Reshaping a nanobody against a Rhodospirillales membrane protein

The surface covered by the nanobody ran along a strand of the target and its preceding loop, taking in two tryptophans, an aspartate-rich loop and the end of the chain. The target was a membrane protein from Rhodospirillales, possibly just one domain of it. None of these binders was made or assayed, so all structures and binding effects are predictions.

Target: MQWTWDDTKDRRNRAKHGLPLSMGEVGLNDPLAISVPDPHPDGDRWISICAVGGRTVVVVHTWPDDGDREEAVGRIISVRPATSHERKRYEDGG

Starting nanobody: QVQLQESGGGLVQAGGSLRLSCAASGRTSSIIVTGWFRQAPGKEREFVAAIMSGPGITKYVDSVKGRFTISRDNSKNTVYLEMNSLKPEDTAVYYCGAKGFYINDTSRLEAYSYWGQGTQVTVSS

Folding the sequences together gives this model.
């Protein structure tokens, strides 16, 4: 799985949340990241709760149908700090 | 709630094939991952294979790659494990499990919320 993002969305995410979208790529490789579907009119979006450098973050991203393939490409849409409830869900394992 | 029922187990000679079924009922739309695990006598339950709803992503333990295939029939709410080239070391009780979220480590037993009762697979030499 390879991750990409829109440079304009990265600038917006940094302005809004103080975090780069590239942090989402690190978080999505966390073995304990927890992902659930996030229904959206534009298609297959997912919300993932991840650990990055001692922080818990929430990543909104796509997940293509053949996502196990090396050449598969997902998009990172946003990255934000997790709320206390989301951090607890991550720490509880789901 | 979700209920899971395994079927398709039995006695088979080495080199033979079996297809296991995991039929789901209840709130089946809440299932994101269905996995197969197995437990041989005196051993801990171990991961075999998993399939993710939606993208259809599959994962396998190395010892079954190329021999086992996991698949899903959404119209029947049933997940299959097609087991080919069976070996005596595949002998175990096979359990299906389900969970309402994906975690990158699909082998983690504690993440599965629903379990079936198990079906025995015995492979004779």
């Amino acid at each position: 799985m390879q991750w990409t993002w829109d440079d304009t969305k990265d600038r917006r995410n940094r302005a809004k949340h103080g975090l780069p979208l590239s942090m989402g790529e690190v978080g999505l490789n966390d073995p304990l990241a927890i992902s659930v579907p996030d229904p959206h009119p534009d298609g297959d979006r997912w919300i993932s709760i991840c650990a990055v450098g001692g922080r818990t973050v929430v990543v909104v991203h796509t997940w293509p149908d053949d996502g196990d393939r090396e050449e598969a490409v997902g998009r990172i849409i946003s990255v934000r700090p997790a709320t206390s409830h989301e951090r607890k869900r991550y720490e509880d394992g789901g | 709630q979700v209920q899971l029922q395994e079927s398709g187990g039995g006695l088979v000679q080495a080199g033979g094939s079996l297809r296991l079924s995991c039929a789901a009922s209840g709130r089946t739309s809440s299932i994101i991952v269905t996995g197969w695990f197995r437990q041989a006598p005196g051993k801990e339950r171990e991961f075999v294979a998993a399939i993710m709803s939606g993208p259809g992503i599959t994962k396998y333990v190395d010892s079954v790659k190329g021999r086992f295939t996991i698949s899903r029939d959404n119209s029947k709410n049933t997940v299959y494990l097609e087991m080919n080239s069976l070996k005596p070391e595949d002998t175990a009780v096979y359990y299906c499990g389900a969970k309402g979220f994906y975690i990158n480590d699909t082998s983690r037993l504690e993440a599965y919320s629903y379990w079936g009762q198990g079906t025995q697979v015995t492979v004779s030499s």

Residues are numbered sequentially along each chain, without an antibody numbering scheme. Each round was compared with the parent sequence, meaning the best design up to that point.

Round 1. The first replacement was F to D at position 101 in CDR3, where the ring had rested against target I34 and G94. It was predicted to destabilize the complex severely, and no reliable binding mode emerged. A short, charged side chain probably could not cover this nonpolar spot.

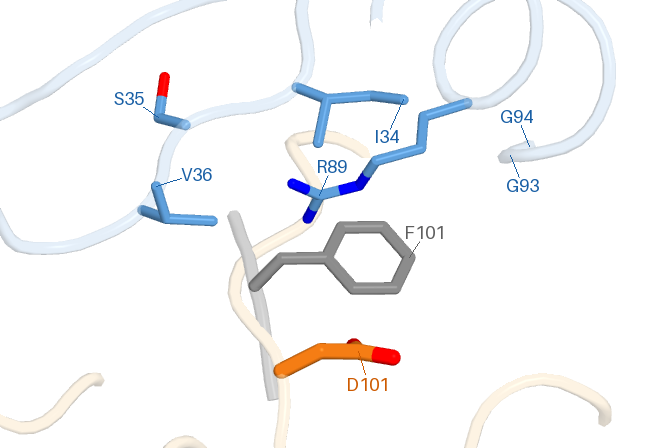
F to D at position 101 near target I34 and G94, with the old side chain gray, the new one orange and target residues blue. Each close-up shows one of several predicted models, with close polar atoms joined by dashes; the text counts only contacts that most of the models share.

Round 2. Two replacements came together: I to M at position 32 in CDR1 and N to R at position 104 in CDR3. The isoleucine had packed against target P37 and W46, while the asparagine had touched target P31 and hydrogen-bonded to the backbone of L28, D30 and A33. Predicted binding was reduced, and the binder's placement became uncertain. Arginine may have been too long for those hydrogen bonds, but either replacement could have been responsible.

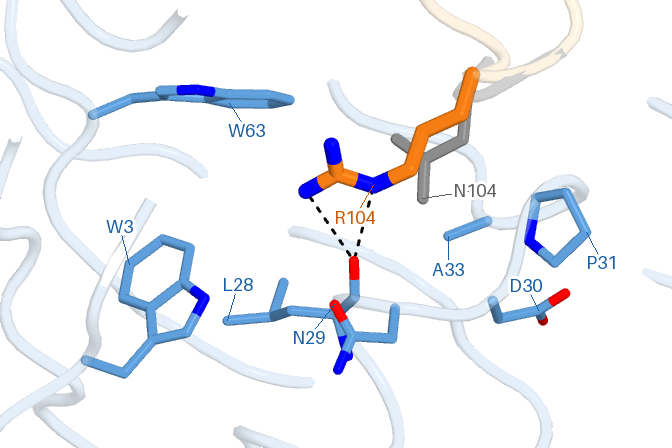
N to R at position 104, with target L28, D30, P31 and A33.

Round 3. The replacement was G to E at position 100 in CDR3, where glycine had only grazed target V36. Predicted binding was essentially unchanged, and the parent sequence was kept. Glutamate made the same marginal contact, suggesting that its charge stayed clear of the interface.

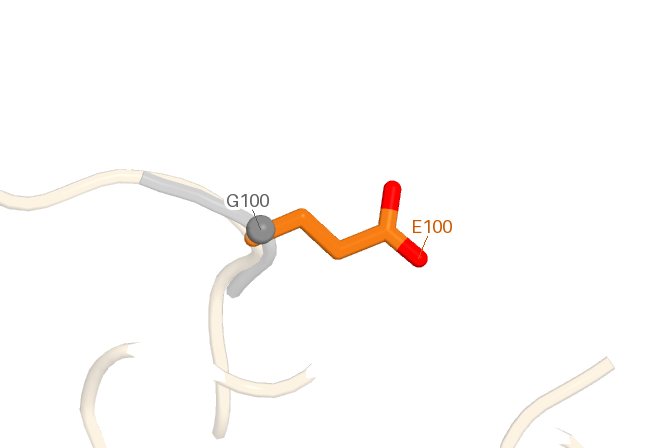
G to E at position 100, with no target residue near enough to draw.

Round 4. In CDR2, the replacement was G to R at position 56, which had lightly brushed target D65. This was predicted to stabilize the complex, and the variant became the parent sequence. R56 formed backbone-to-backbone hydrogen bonds with target D65 and D68. Binder I103 also gained target I34, while binder P55 lost D65. A positive charge suits an acidic loop, but the new bonds involved the main chain, so a better loop conformation may have mattered as much.

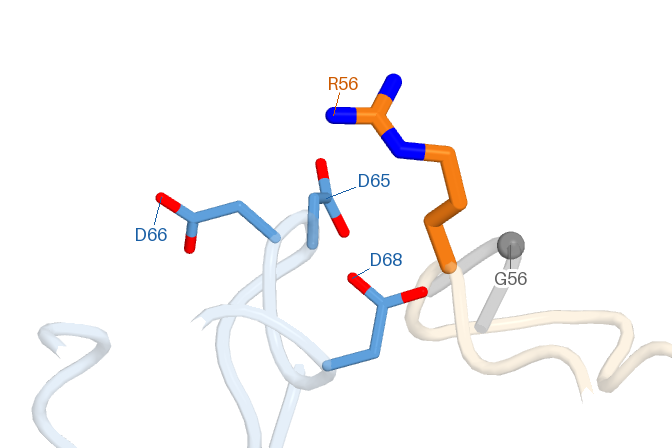
G to R at position 56, with target D65, D66 and D68.

Round 5. The replacement was N to D at position 104, whose asparagine had touched target P31 and bonded to the backbone of D30. It was computed to be highly unfavorable, leaving no dependable model of the complex. Aspartate has nearly the same shape but cannot donate a side-chain hydrogen bond, and its charge may have been repelled by target D30.

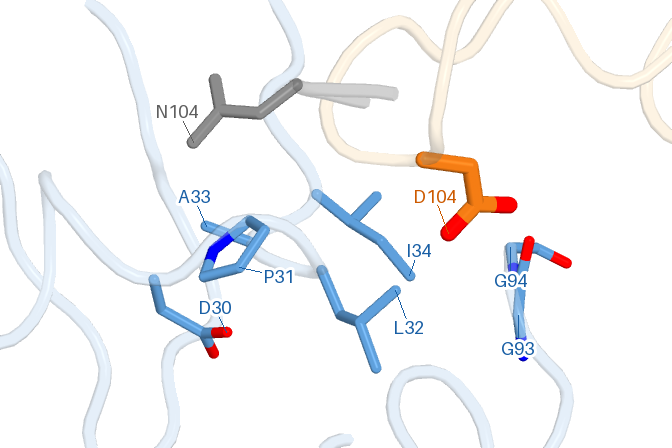
N to D at position 104, overlaid on the earlier pose, with target D30, P31 and A33.

Round 6. This round combined F to I at position 101 with Y to H at position 102. The phenylalanine had contacted target I34 and G94. The tyrosine had packed against target S35 and W63, pairing its backbone with S35. Predicted binding was sharply reduced, with no trustworthy pose. Both side chains shrank, possibly loosening CDR3 from the target strand, though their effects could not be separated.

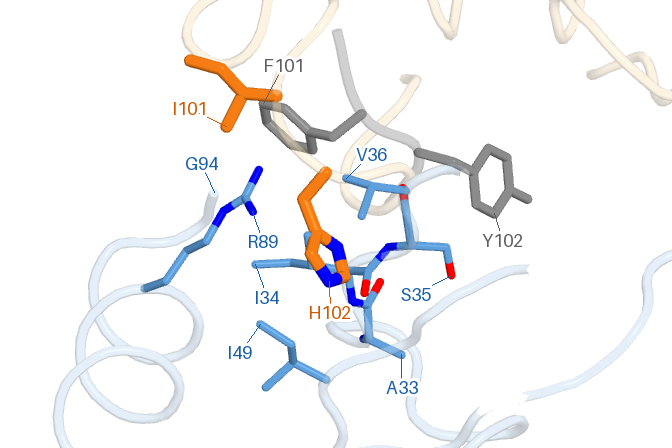
F to I at position 101 and Y to H at position 102, overlaid on the earlier pose, with target I34, S35 and G94.

Round 7. The replacement was G to I at position 100, again at the slight contact with target V36. It was predicted to be very harmful, and the binder could not be placed with confidence. So small a contact does not explain this. Since glutamate had been tolerated, isoleucine's branching next to the backbone may have distorted CDR3.

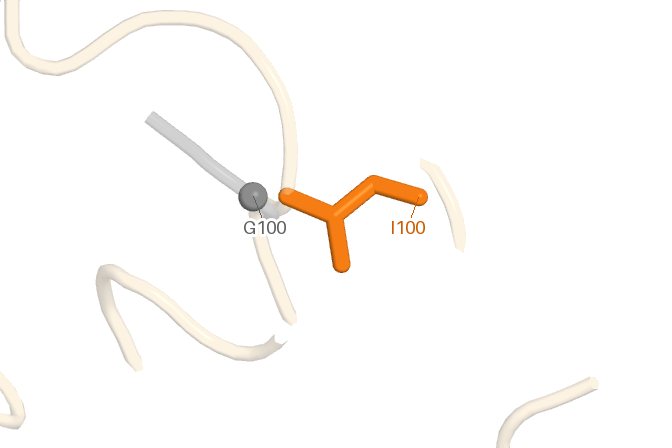
G to I at position 100, overlaid on the earlier pose, with no target residue close enough to show.

Round 8. Next came Y to F at position 102, where tyrosine had lain against target S35 and W63 and shared a backbone hydrogen bond with S35. The replacement was predicted to be harmless but offered no advantage, so tyrosine stayed. Phenylalanine preserved all these contacts, implying that the hydroxyl contributed little.

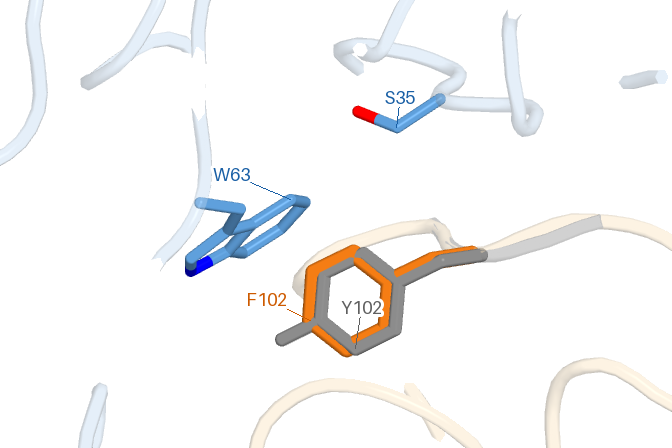
Y to F at position 102, with target S35 and W63.

Round 9. The replacement was I to P at position 57 in CDR2, where isoleucine had packed against target W63, G67 and D68. It was expected to reduce affinity greatly, and no convincing pose was found. Proline restricts the backbone and lacks an amide hydrogen, so it may have bent the loop while also covering less of the tryptophan.

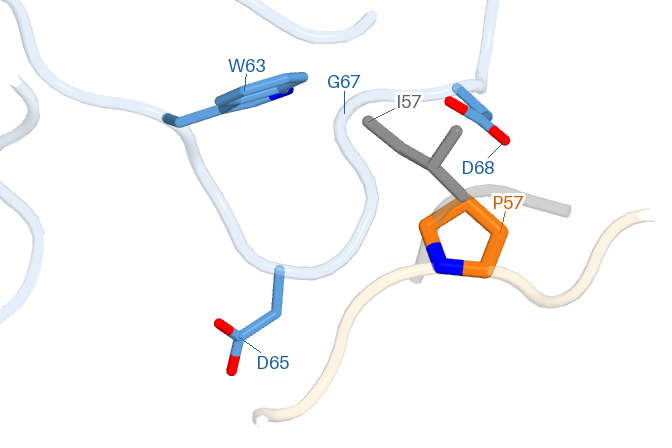
I to P at position 57, with target W63, G67 and D68.

Round 10. The replacement was F to L at position 101, the residue lying against target I34 and G94. It was computed to be strongly unfavorable, and the binding mode was left unresolved. Leucine is also hydrophobic, so this site appeared to need the size or flatness of the ring as well.

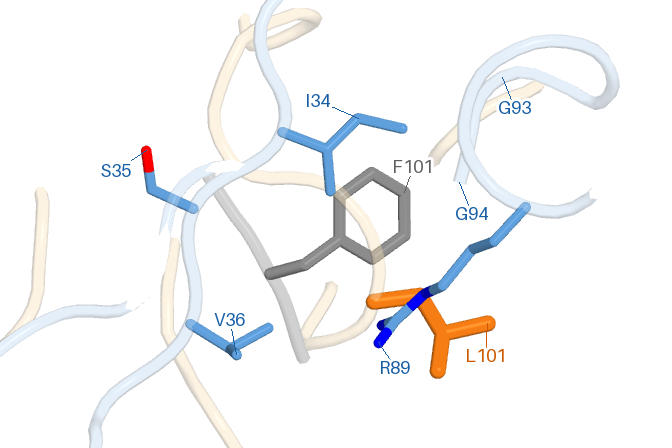
F to L at position 101, overlaid on the earlier pose, with target I34 and G94.

Round 11. Here G to N at position 100 accompanied I to V at position 103. The glycine had skimmed target V36, and the isoleucine had packed against target L32 and I34. The pair was expected to enhance affinity, and both entered the parent sequence. N100 still only grazed V36, while V103 kept L32 and gave up I34. These contacts did not explain the gain, and neither replacement could be credited alone.

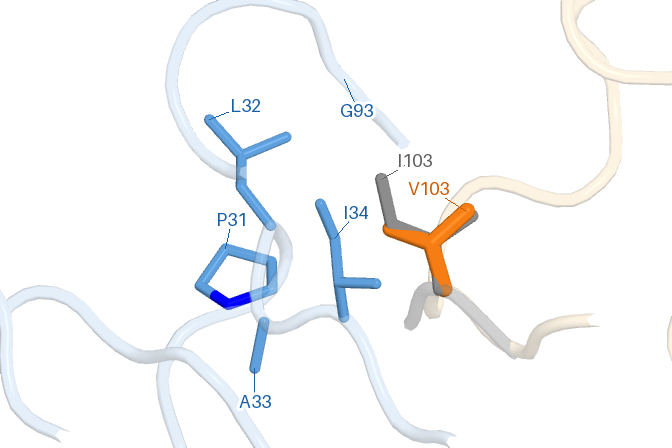
I to V at position 103, with target L32 and I34.

Round 12. The replacements were P to I at position 55 and R to K at position 56, both in CDR2. The proline had packed against target W46 and W63, and the arginine's backbone had bonded to target D65. Together they were predicted to destabilize the complex. Those contacts survived, and CDR3 even added contacts with target P31, L32 and A33, so the cause was unclear. Losing proline's rigidity or arginine's broad charged group might have been costly.

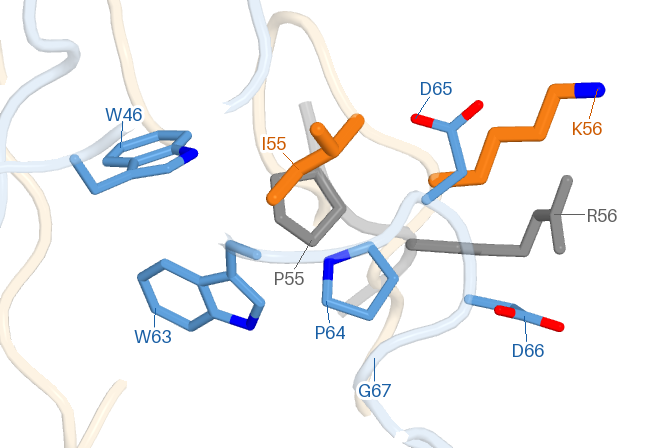
P to I at position 55 and R to K at position 56, with target W46, W63 and D65.

Round 13. The replacement was P to N at position 55, where proline had sat against target W46 and W63. Predicted binding was much reduced. Asparagine made only glancing contact with those tryptophans and D65, and binder R56 lost its backbone bond to D65. Proline probably supplied both a nonpolar face and a loop shape that positioned its neighbor.

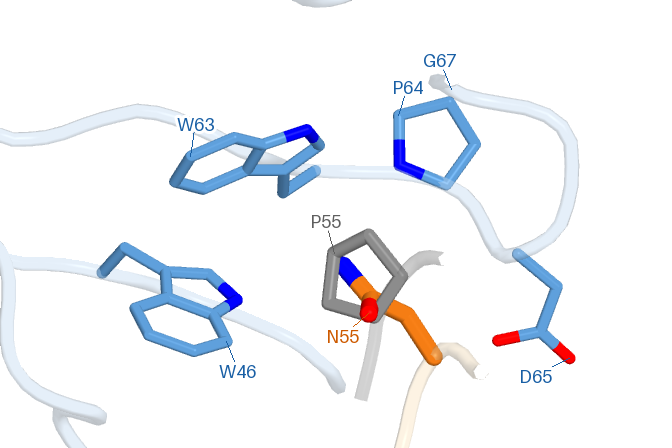
P to N at position 55, with target W46, W63 and D65.

Round 14. The replacement was Y to V at position 102, whose tyrosine had contacted target S35 and W63. It was predicted to destabilize the complex greatly. Valine retained the backbone bond to S35 and packed against target W46 and W63, while binder N104 gained a backbone bond to A33. With the main chain still paired, the loss probably came from removing the broad ring that had covered S35.

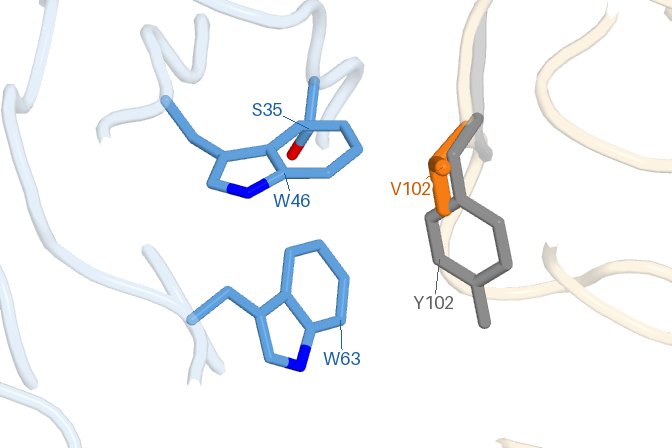
Y to V at position 102, with target S35, W46 and W63.

Round 15. In CDR1, the replacement was I to W at position 32, where isoleucine had nestled against target P37 and W46. It was computed to be very unfavorable, and no credible docked arrangement remained. The large indole was probably too bulky for this space.

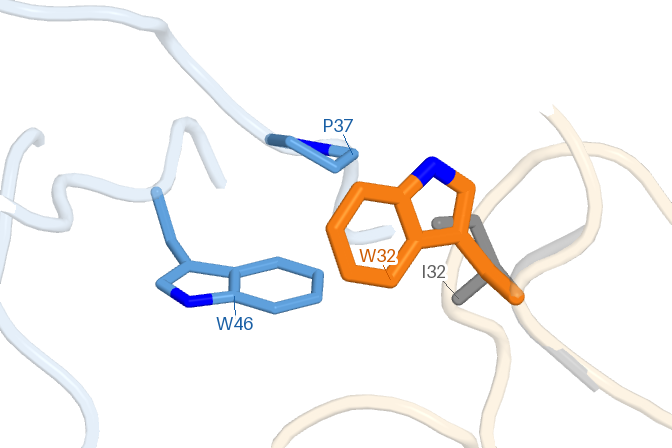
I to W at position 32, overlaid on the earlier pose, with target P37 and W46.

Round 16. The replacement was Y to I at position 102, at the same contact with target S35 and W63. It was predicted to be harmful, though less so than valine. Isoleucine kept the S35 backbone bond and touched target W46 and W63. CDR3 gained contacts with target P31, L32 and A33, but binder M52 lost both tryptophans and binder R56 lost its D65 bond. Extra bulk may have substituted partly for the ring, without keeping CDR2 seated.

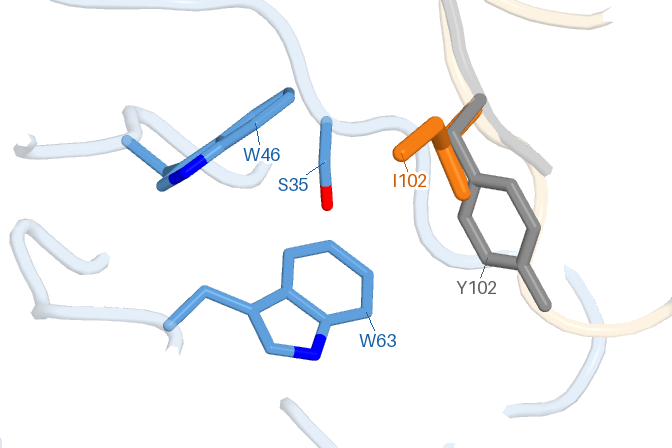
Y to I at position 102, with target S35, W46 and W63.

Round 17. The replacement was I to K at position 57, where isoleucine had contacted target W63 and D68. Affinity was expected to fall steeply, and the modelled pose was unreliable. Although the nearby loop is acidic, this position apparently needed compact hydrophobic packing more than a positive charge.

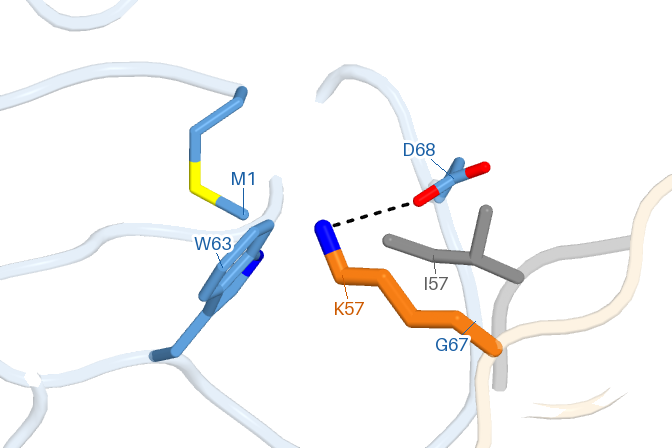
I to K at position 57, with target W63, G67 and D68.

Round 18. The replacement was D to N at position 105 in CDR3, which had been only just in reach of target P31. It was computed to be neutral and was not retained. Asparagine touched P31 just as lightly, suggesting that charge mattered little here.

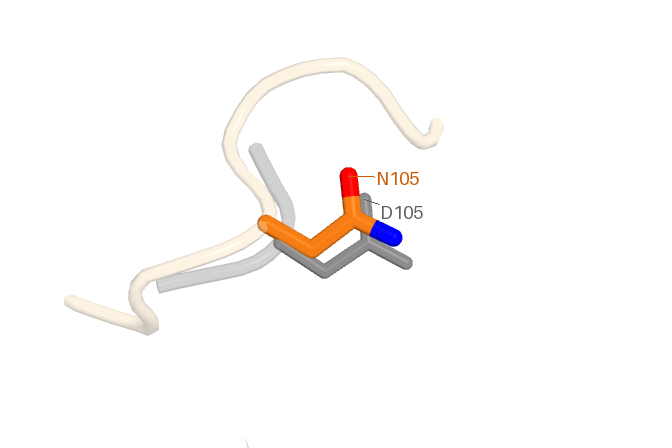
D to N at position 105, with no target residue near enough to draw.

Round 19. The replacement was K to A at position 99, at the base of CDR3, where lysine had made no persistent target contact. Predicted binding was greatly improved, and the variant became the parent sequence. Alanine also stayed off the target, but backbone bonds formed from binder R56 to target D68 and from binder N104 to target A33. Binder D105 packed against P31, while binder I57 lost D68. The effect was presumably indirect, with the smaller side chain letting the loops settle.

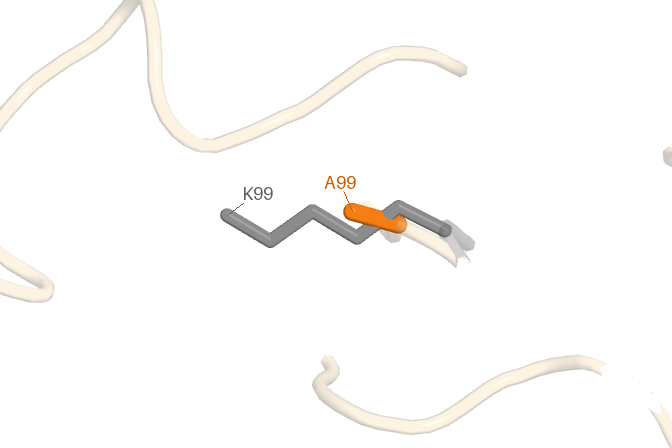
K to A at position 99, with no target residue close enough to show.

That variant was the best overall, with a confidently modelled interface and predicted binding far above the start. It carried G to R at position 56, K to A at position 99, G to N at position 100 and I to V at position 103.

Final nanobody: QVQLQESGGGLVQAGGSLRLSCAASGRTSSIIVTGWFRQAPGKEREFVAAIMSGPRITKYVDSVKGRFTISRDNSKNTVYLEMNSLKPEDTAVYYCGAANFYVNDTSRLEAYSYWGQGTQVTVSS

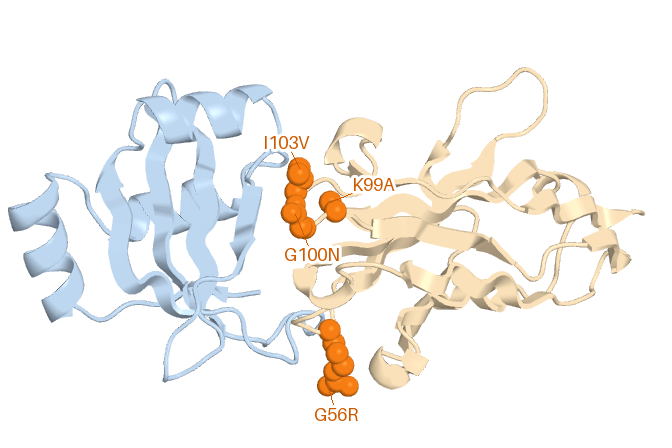
The final complex, with the target pale blue, the binder pale orange and side chains differing from the start as orange spheres.

The predictions favored a CDR3 that paired its backbone with target A33 and S35. They called for phenylalanine at binder position 101 against target I34 and G94, and tyrosine or phenylalanine at 102 beside target W63. Valine at 103 sufficed to cover target L32, and asparagine at 104 bonded to the backbone of target L28 and D30. Around the target's tryptophans they favored compact or moderately sized nonpolar residues, namely binder I32, P55 and I57, alongside the untested M52. Binder R56 and T58 hydrogen-bonded to the acidic loop. Behind the interface, alanine was preferred to lysine at 99, and position 100 accepted glycine, glutamate or asparagine.

The predictions argued against losing either ring at binder positions 101 and 102, placing charge at 57, 101 or 104, or introducing tryptophan at 32, asparagine at 55, proline at 57 or isoleucine at 100.